Client: A cysteine catches my eye at this site, in a loop it shares with a second cysteine, two aspartates, an arginine and a leucine. The target is the DsbD N-terminal domain-containing thiol:disulfide interchange protein from an Acidobacteriota bacterium.

Target sequence: MAAVGLCGVLTSRAQGQTLAPKPGSLRHISVEPGQSAPDVAPGATLTLFAEVTPAAGVHVYAPGAKAFDFIPVSIVLTPNASISAGNPRFPPAQTSPPGALDEKVPIYGKAFRISQPVLVRPTVKRGEVLTISGTVNYQACDDRLCYPPSSVPVHWTVSVK

Starting minibinder: MSLSEEELEEYARKLEEIYRDYGLDIDDPAMFRFFFRSPRLFFPGLTEADFERIIAEVRRRLR

This is the structural model for those sequences.
Amino acid sequence: MAAVGLCGVLTSRAQGQTLAPKPGSLRHISVEPGQSAPDVAPGATLTLFAEVTPAAGVHVYAPGAKAFDFIPVSIVLTPNASISAGNPRFPPAQTSPPGALDEKVPIYGKAFRISQPVLVRPTVKRGEVLTISGTVNYQACDDRLCYPPSSVPVHWTVSVK
Amino acid sequence: MSLSEEELEEYARKLEEIYRDYGLDIDDPAMFRFFFRSPRLFFPGLTEADFERIIAEVRRRLR
């Protein structure tokens, strides 16, 4: 329990924080942007997609992994006066490899889609092109160890019509 | 199952790379949250002694 004691003593800011590796370091997921439609009317809702693919042999933690002190995958949009972000939706998770706990740890080991609804505010003018930015935050593990939490920037281009 | 020399090498190599790539301090206890918060939780075959062997080897490589 000494190793757990080392980990368990610290309630440091690293809980929920992501770290940036040096340039050229390995990335453990890739993210491709998508959206439910190419355009949207003012005052209407559009769903943004983040298509996340873990690298071979890698998994990330799904929402609900909180009991294990992992950083579950999340999506956070950069504040944007033209939109109001709804609650993101995550697909059903799979079970992690066996651990010391009796509980199943929810993970994603295959490609999955995050769905991020956005309301385009009614004050946005028709003909505008919105650039929406955000990050997908995650913590990845392989069969040997878990990597520090990290993030991938994502961008969407939406036509208001 | 005790940690084999081959397994020790694999863990040490991966952790050394992470510590160097992220500029982490092997003596900073906060970093164990990411790798070794609970060896039984993350790496169910490792004992506390195995964990100590791995960290000692990584520390040696980072010097």

Consultant: All the structures and outcomes here are model predictions, and experiments might show something different. The starting binder has no reliable placement on the target. Each trial edits the incumbent, meaning the best design so far, and is compared with it.

Client: What does the first trial, D21→Y/F35→L, do?

Consultant: It is predicted to destabilize the complex, so the start remains the incumbent. The binder trades a charge for a ring in helix 1 and loses a ring in helix 2. Neither version docks convincingly, so contacts cannot explain the result.

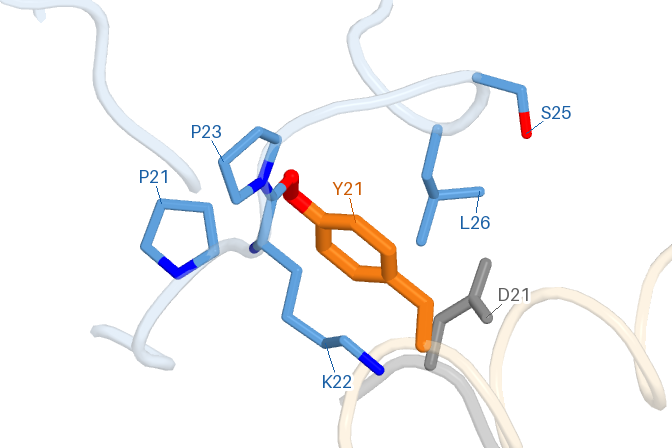
Binder edit D21→Y near target P21, K22 and S25, with the old side chain gray, the new one orange and target residues blue. Only one of the repeated predictions is pictured each time, with dashes for its possible hydrogen bonds; the text goes by what most predictions agree on, which may be fewer bonds.

Client: And E10→L/I18→F/L41→A?

Consultant: The calculation disfavors it, and it is dropped. Helix 1 gains hydrophobic bulk while position 41 in helix 2 shrinks to a methyl group. The placement is still uncertain, and no single edit can be blamed.

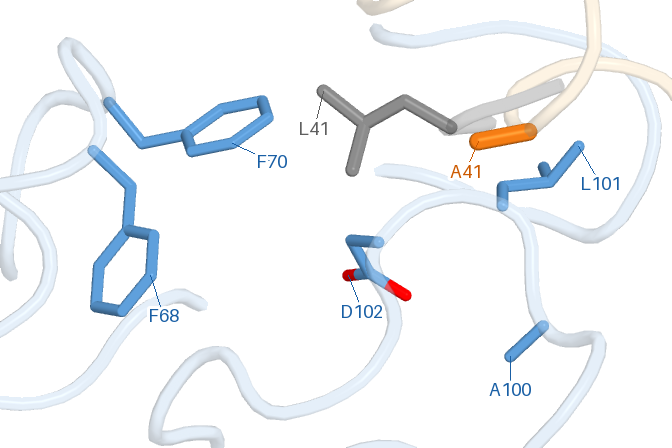
Binder edit L41→A with target F68, F70, A100 and L101.

Client: What about L15→M alone, in helix 1?

Consultant: Predicted stability is essentially unchanged, and the incumbent keeps its leucine. The methionine, similarly hydrophobic but more flexible, grazes the target's L145. That light touch brings no clear advantage.

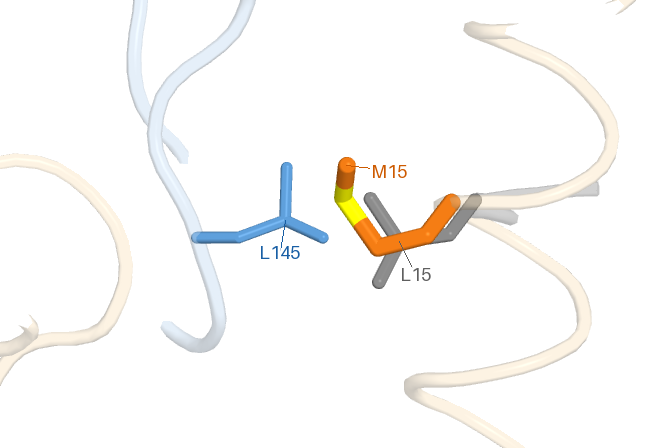
Binder edit L15→M beside target L145.

Client: How does F32→W/R33→L/S38→R fare, all in helix 2?

Consultant: The calculation is indifferent, so nothing is carried forward. Enlarging a ring and moving a positive charge along the helix leave the binder without a trustworthy position on the target.

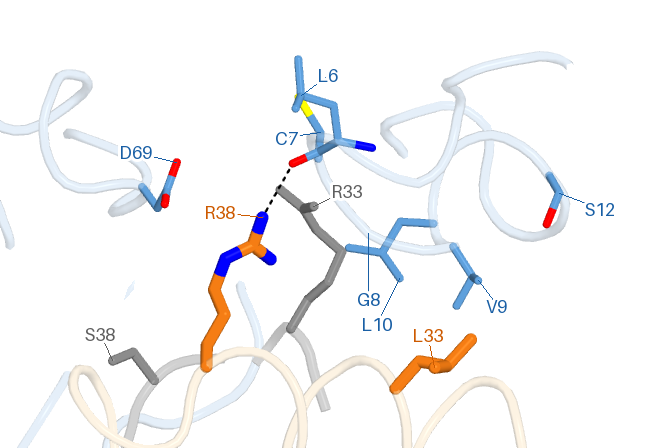
Binder edits S38→R and R33→L with target residues including L6, V9, L10 and D69.

Client: Next is Y11→S/F35→K/F43→Y.

Consultant: That set is predicted to destabilize the complex and is discarded. Each of the first two helices loses an aromatic ring, and a loop ring gains a hydroxyl. Less hydrophobic surface could be the cost, but there are no dependable contacts to support that guess.

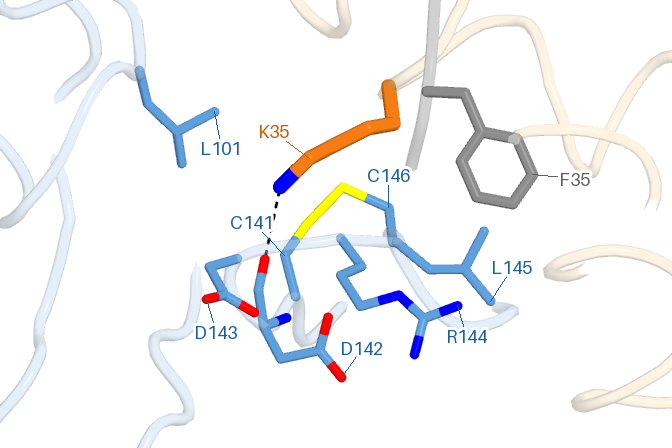
Binder edit F35→K with target L101 and C141 through C146, the old binder laid onto the new pose.

Client: What happens with E7→D/F34→Y?

Consultant: The pair is favored by the calculation and becomes the incumbent. The binder now has a credible placement. In helix 1, D7 forms a salt bridge with the target's R144, and in helix 2, Y34 rests against the target's P148 and P149. Opposite charges attract, and aromatic faces sit well on proline rings, so either edit could be helping.

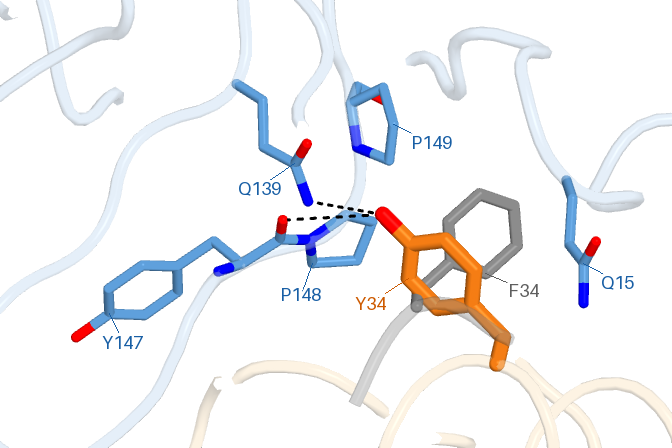
Binder edit F34→Y near target Q139, Y147, P148 and P149, the old binder laid onto the new pose.

Client: From there, what of L15→Q/R20→K/R40→I?

Consultant: Destabilization is predicted, and the incumbent stays. Its L15 packs against the target's L145, its R20 in the same helix brushes the target's K22, and its R40 in helix 2 has no lasting partner. After the edits, the placement becomes uncertain. I suspect polar glutamine suits a leucine neighbor less well than leucine or methionine does, though the trial does not isolate it.

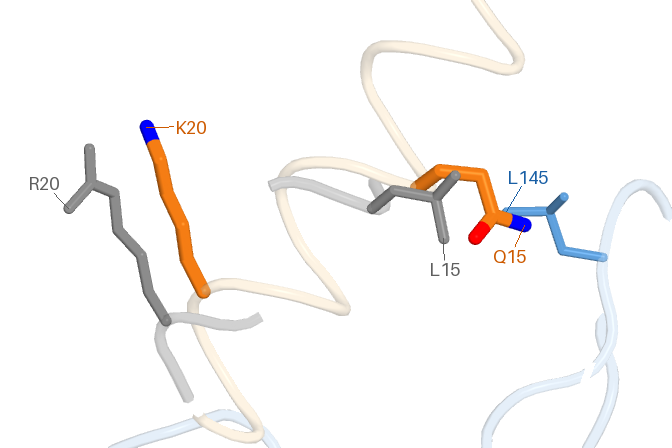
Binder edits R20→K and L15→Q, with target L145.

Client: And K14→R/D21→E/F43→M, which keeps each residue's general character?

Consultant: It is disfavored by the calculation and is not kept. In the incumbent, K14 in helix 1 makes a salt bridge with the target's D142 and lies along R144 and L145. The binder's D21 hydrogen bonds to the target's K22, backbone to backbone, and touches S25, while its loop residue F43 packs on the target's L145. The edited binder has no dependable placement. Charge and hydrophobicity are preserved, so length or shape probably matters at one or more of these positions.

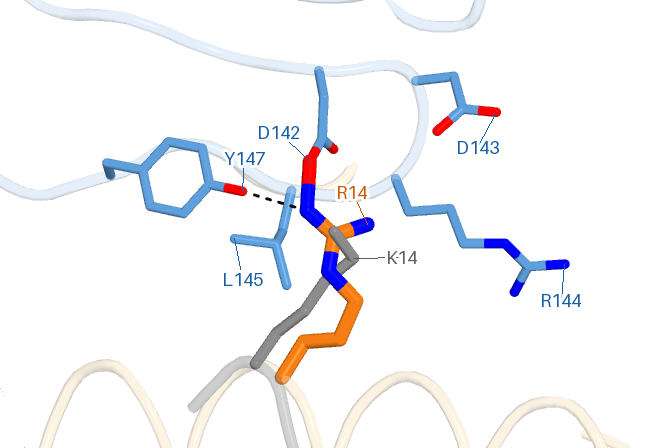
Binder edit K14→R with target D142, D143, R144, L145 and Y147.

Client: Where does Y11→Q/L24→D/R40→M come out?

Consultant: It is predicted to destabilize the complex severely, so the incumbent holds. Beforehand, Y11 in helix 1 leans on the target's R144, loop residue L24 just reaches the target's L19, and R40 has no consistent contact. Afterward, the docking is unreliable. A ring offers arginine a broad face that glutamine lacks. The earlier set containing Y11→S also lost ground, which makes the tyrosine a suspect, but neither trial changes it alone.

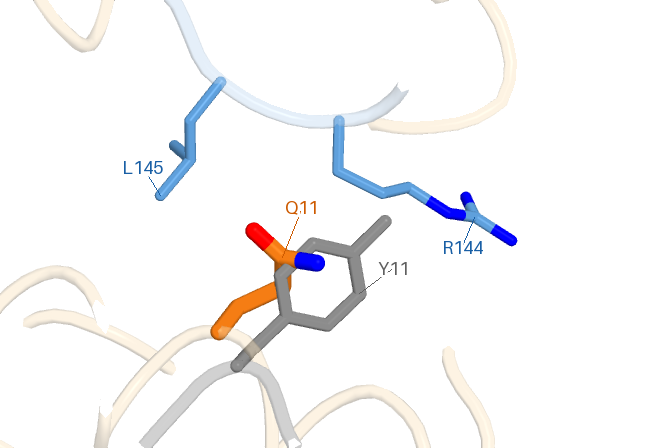
Binder edit Y11→Q beside target R144 and L145.

Client: What does L46→V do, in the loop after helix 2?

Consultant: It leaves predicted stability about level and is not adopted. Neither side chain holds a contact with the target. Elsewhere, the binder's D21 gains a hydrogen bond to the target's S25, while its E10 loses a salt bridge with the target's R144, changes that may offset each other.

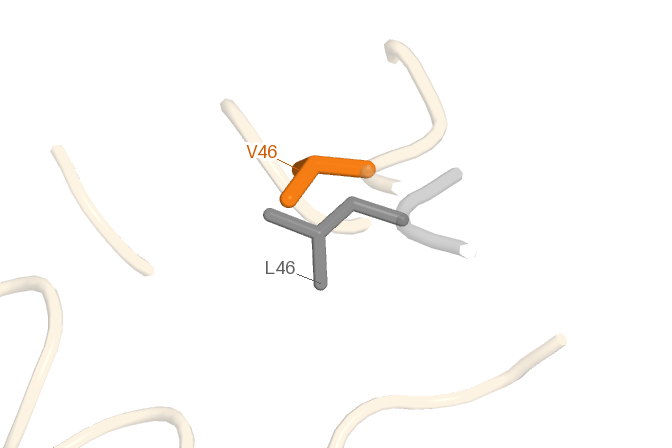
Binder edit L46→V, with no target residue close enough to be drawn.

Client: And in the combination P39→I/L41→M/L46→V?

Consultant: That is predicted to stabilize the complex greatly, and all three edits enter the incumbent. In helix 2, P39 had no regular contact, whereas I39 packs against the target's L145. L41 reached the target's L101, and M41 extends to F68, F70 and C146 as well. V46 stays clear of the target.

Other binder residues adjust. I18 gains packing on the target's L145, and Y34 gains a hydrogen bond to the C146 backbone and packing on Y147. Meanwhile Y34 leaves the target's P149, and the binder's Y22 leaves L19 and A20.

Since L46→V was neutral alone, the helix 2 edits are the likelier cause, though I cannot separate them. Isoleucine adds hydrophobic surface and restores the backbone NH that proline lacks, while flexible methionine can follow an uneven hydrophobic patch.

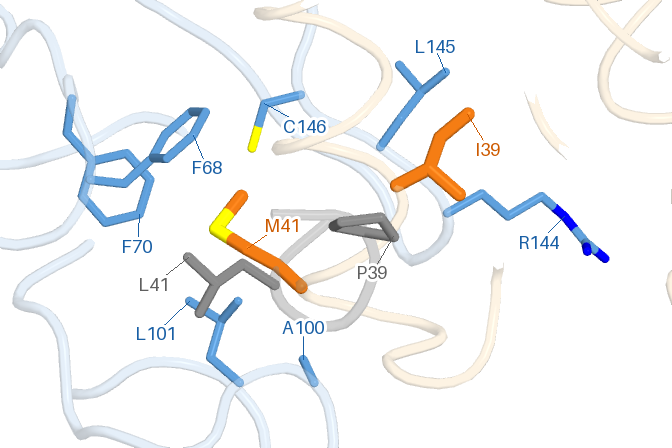
Binder edits L41→M and P39→I with target F68, F70, L101, L145 and C146.

Client: What comes of Y34→M?

Consultant: The calculation favors it, making this the new incumbent. The tyrosine hydrogen bonded to the target's Q139 and the backbone of C146 and Y147, and packed on Y147 and P148. Methionine only skims those residues. Nearby, the binder's S38 gains packing on the target's C146, while farther off its E17 loses the target's L26. The direct contacts do not explain the gain. Perhaps a slimmer side chain lets helix 2 settle against the cysteine loop.

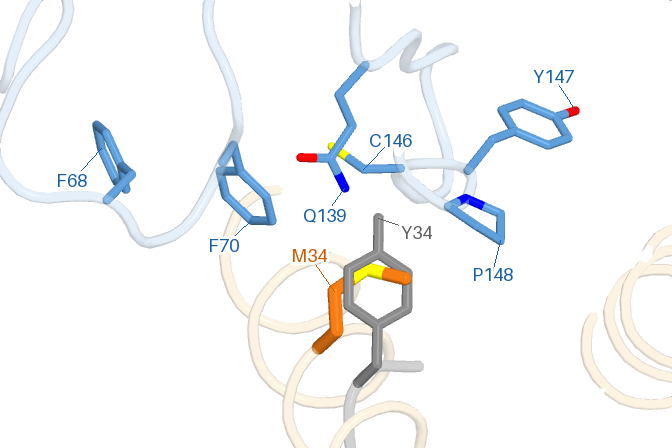
Binder edit Y34→M with target Q139, C146, Y147 and P148.

Client: How about F51→E, in helix 3?

Consultant: This edit is predicted to destabilize the complex, so F51 stays. Neither residue engages the target consistently, yet the binder's R37 loses its salt bridge with the target's D69. The phenylalanine may support the binder's own fold, where a charge could disturb the positioning of helix 2.

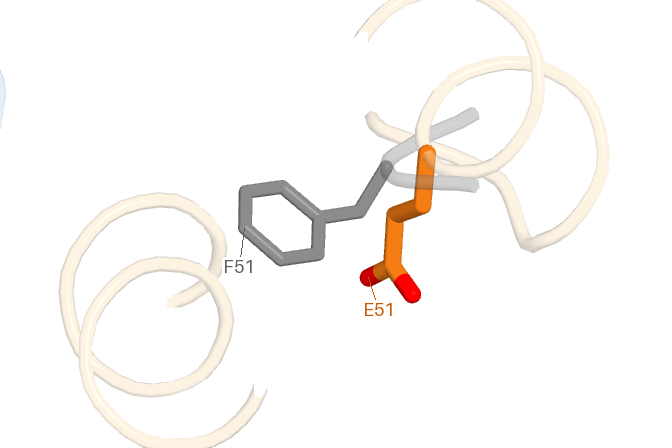
Binder edit F51→E, with no target residue near enough to be shown.

Client: And L8→F, in helix 1?

Consultant: It is neither favored nor disfavored by the calculation, and the incumbent retains L8. Both residues are hydrophobic and neither has a stable target contact, so the ring apparently adds nothing useful.

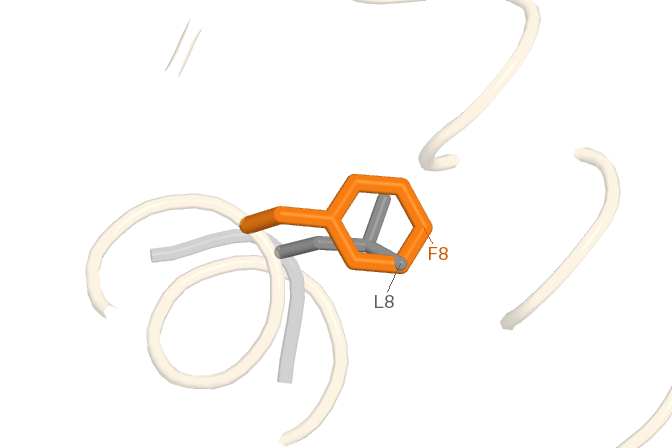
Binder edit L8→F, with no target residue within drawing range.

Client: What does M34→I do?

Consultant: The calculation strongly disfavors it, and methionine remains. The light contacts with the target's Q139, C146, Y147 and P148 give way to packing on the target's L10 as the binder shifts. The binder's F42 gains the target's C146, but I18 loses L145 and S38 loses C146. Isoleucine branches right beside the backbone, unlike phenylalanine, tyrosine or methionine, and I infer that this spot may have little room for that shape.

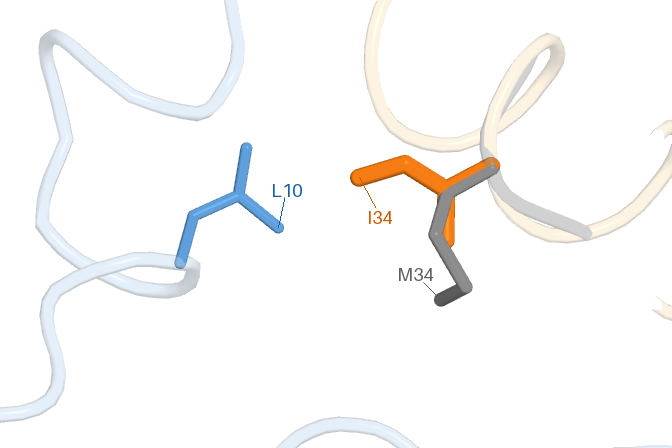
Binder edit M34→I with target L10, the old binder laid onto the new pose.

Client: And R20→W?

Consultant: It is predicted to destabilize the complex and is left out. The backbone hydrogen bond to the target's K22 survives, as it needs no particular side chain. However, the binder's L15 loses its packing on the target's L145. The bulky ring may nudge helix 1, though the local contacts show no clear cause.

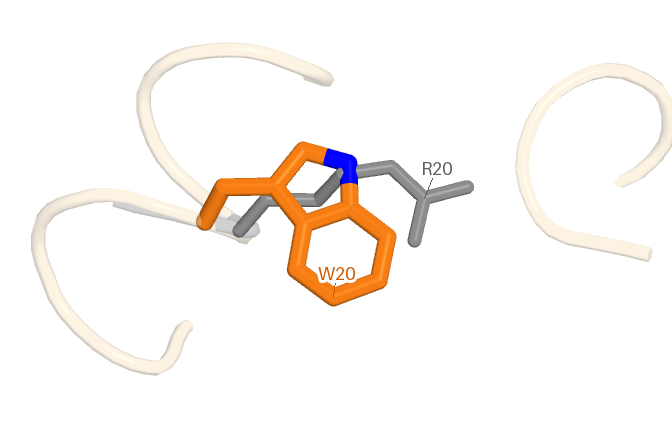
Binder edit R20→W, with no target residue close enough to appear.

Client: Which design is best overall?

Consultant: The one carrying E7→D/Y34→M/P39→I/L41→M/L46→V, with position 34 having passed from phenylalanine through tyrosine. It is strongly favored by the calculation over the start, and its interface is modelled with confidence.

Final sequence: MSLSEEDLEEYARKLEEIYRDYGLDIDDPAMFRMFFRSIRMFFPGVTEADFERIIAEVRRRLR

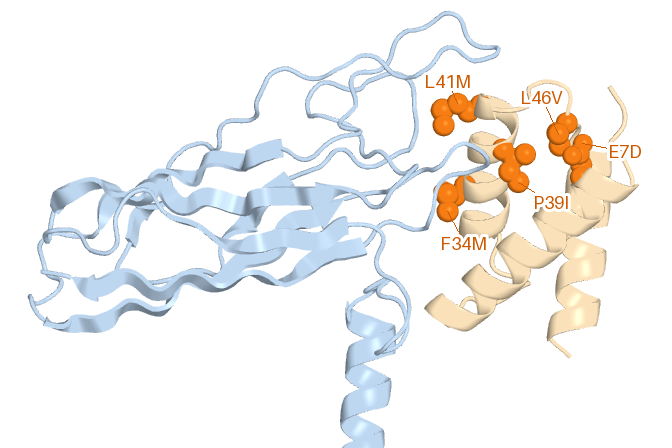
The whole final complex, with the target pale blue, the binder pale orange and side chains that differ from the start as orange spheres.

Client: So what does this target want from a binder?

Consultant: The predictions favor a hydrophobic cradle around the target's L145, built from binder L15, I18, I39 and F42 together with Y11, K14 and S38. The tyrosine also lies on the target's R144 and hydrogen bonds to its backbone. The lysine pairs with the target's D142 and hydrogen bonds to Y147, and the small serine bonds to the C146 backbone.

Around that center, they favor a flexible hydrophobic residue such as M41 against the target's F70 and L101, and binder I18, Y22 and F35 against the target's P148. At the edges, binder R37 supplies a positive charge for the target's D69, and positions 20 and 21 make backbone hydrogen bonds with the target's K22. Many of these roles rest on modelled contacts rather than isolated edits.

At binder position 34, the predictions prefer methionine to tyrosine, and strongly to isoleucine. They argue against tryptophan at 20, against glutamate at 51 even though it lies off the interface, and, more tentatively, against polar replacements for Y11 and L15.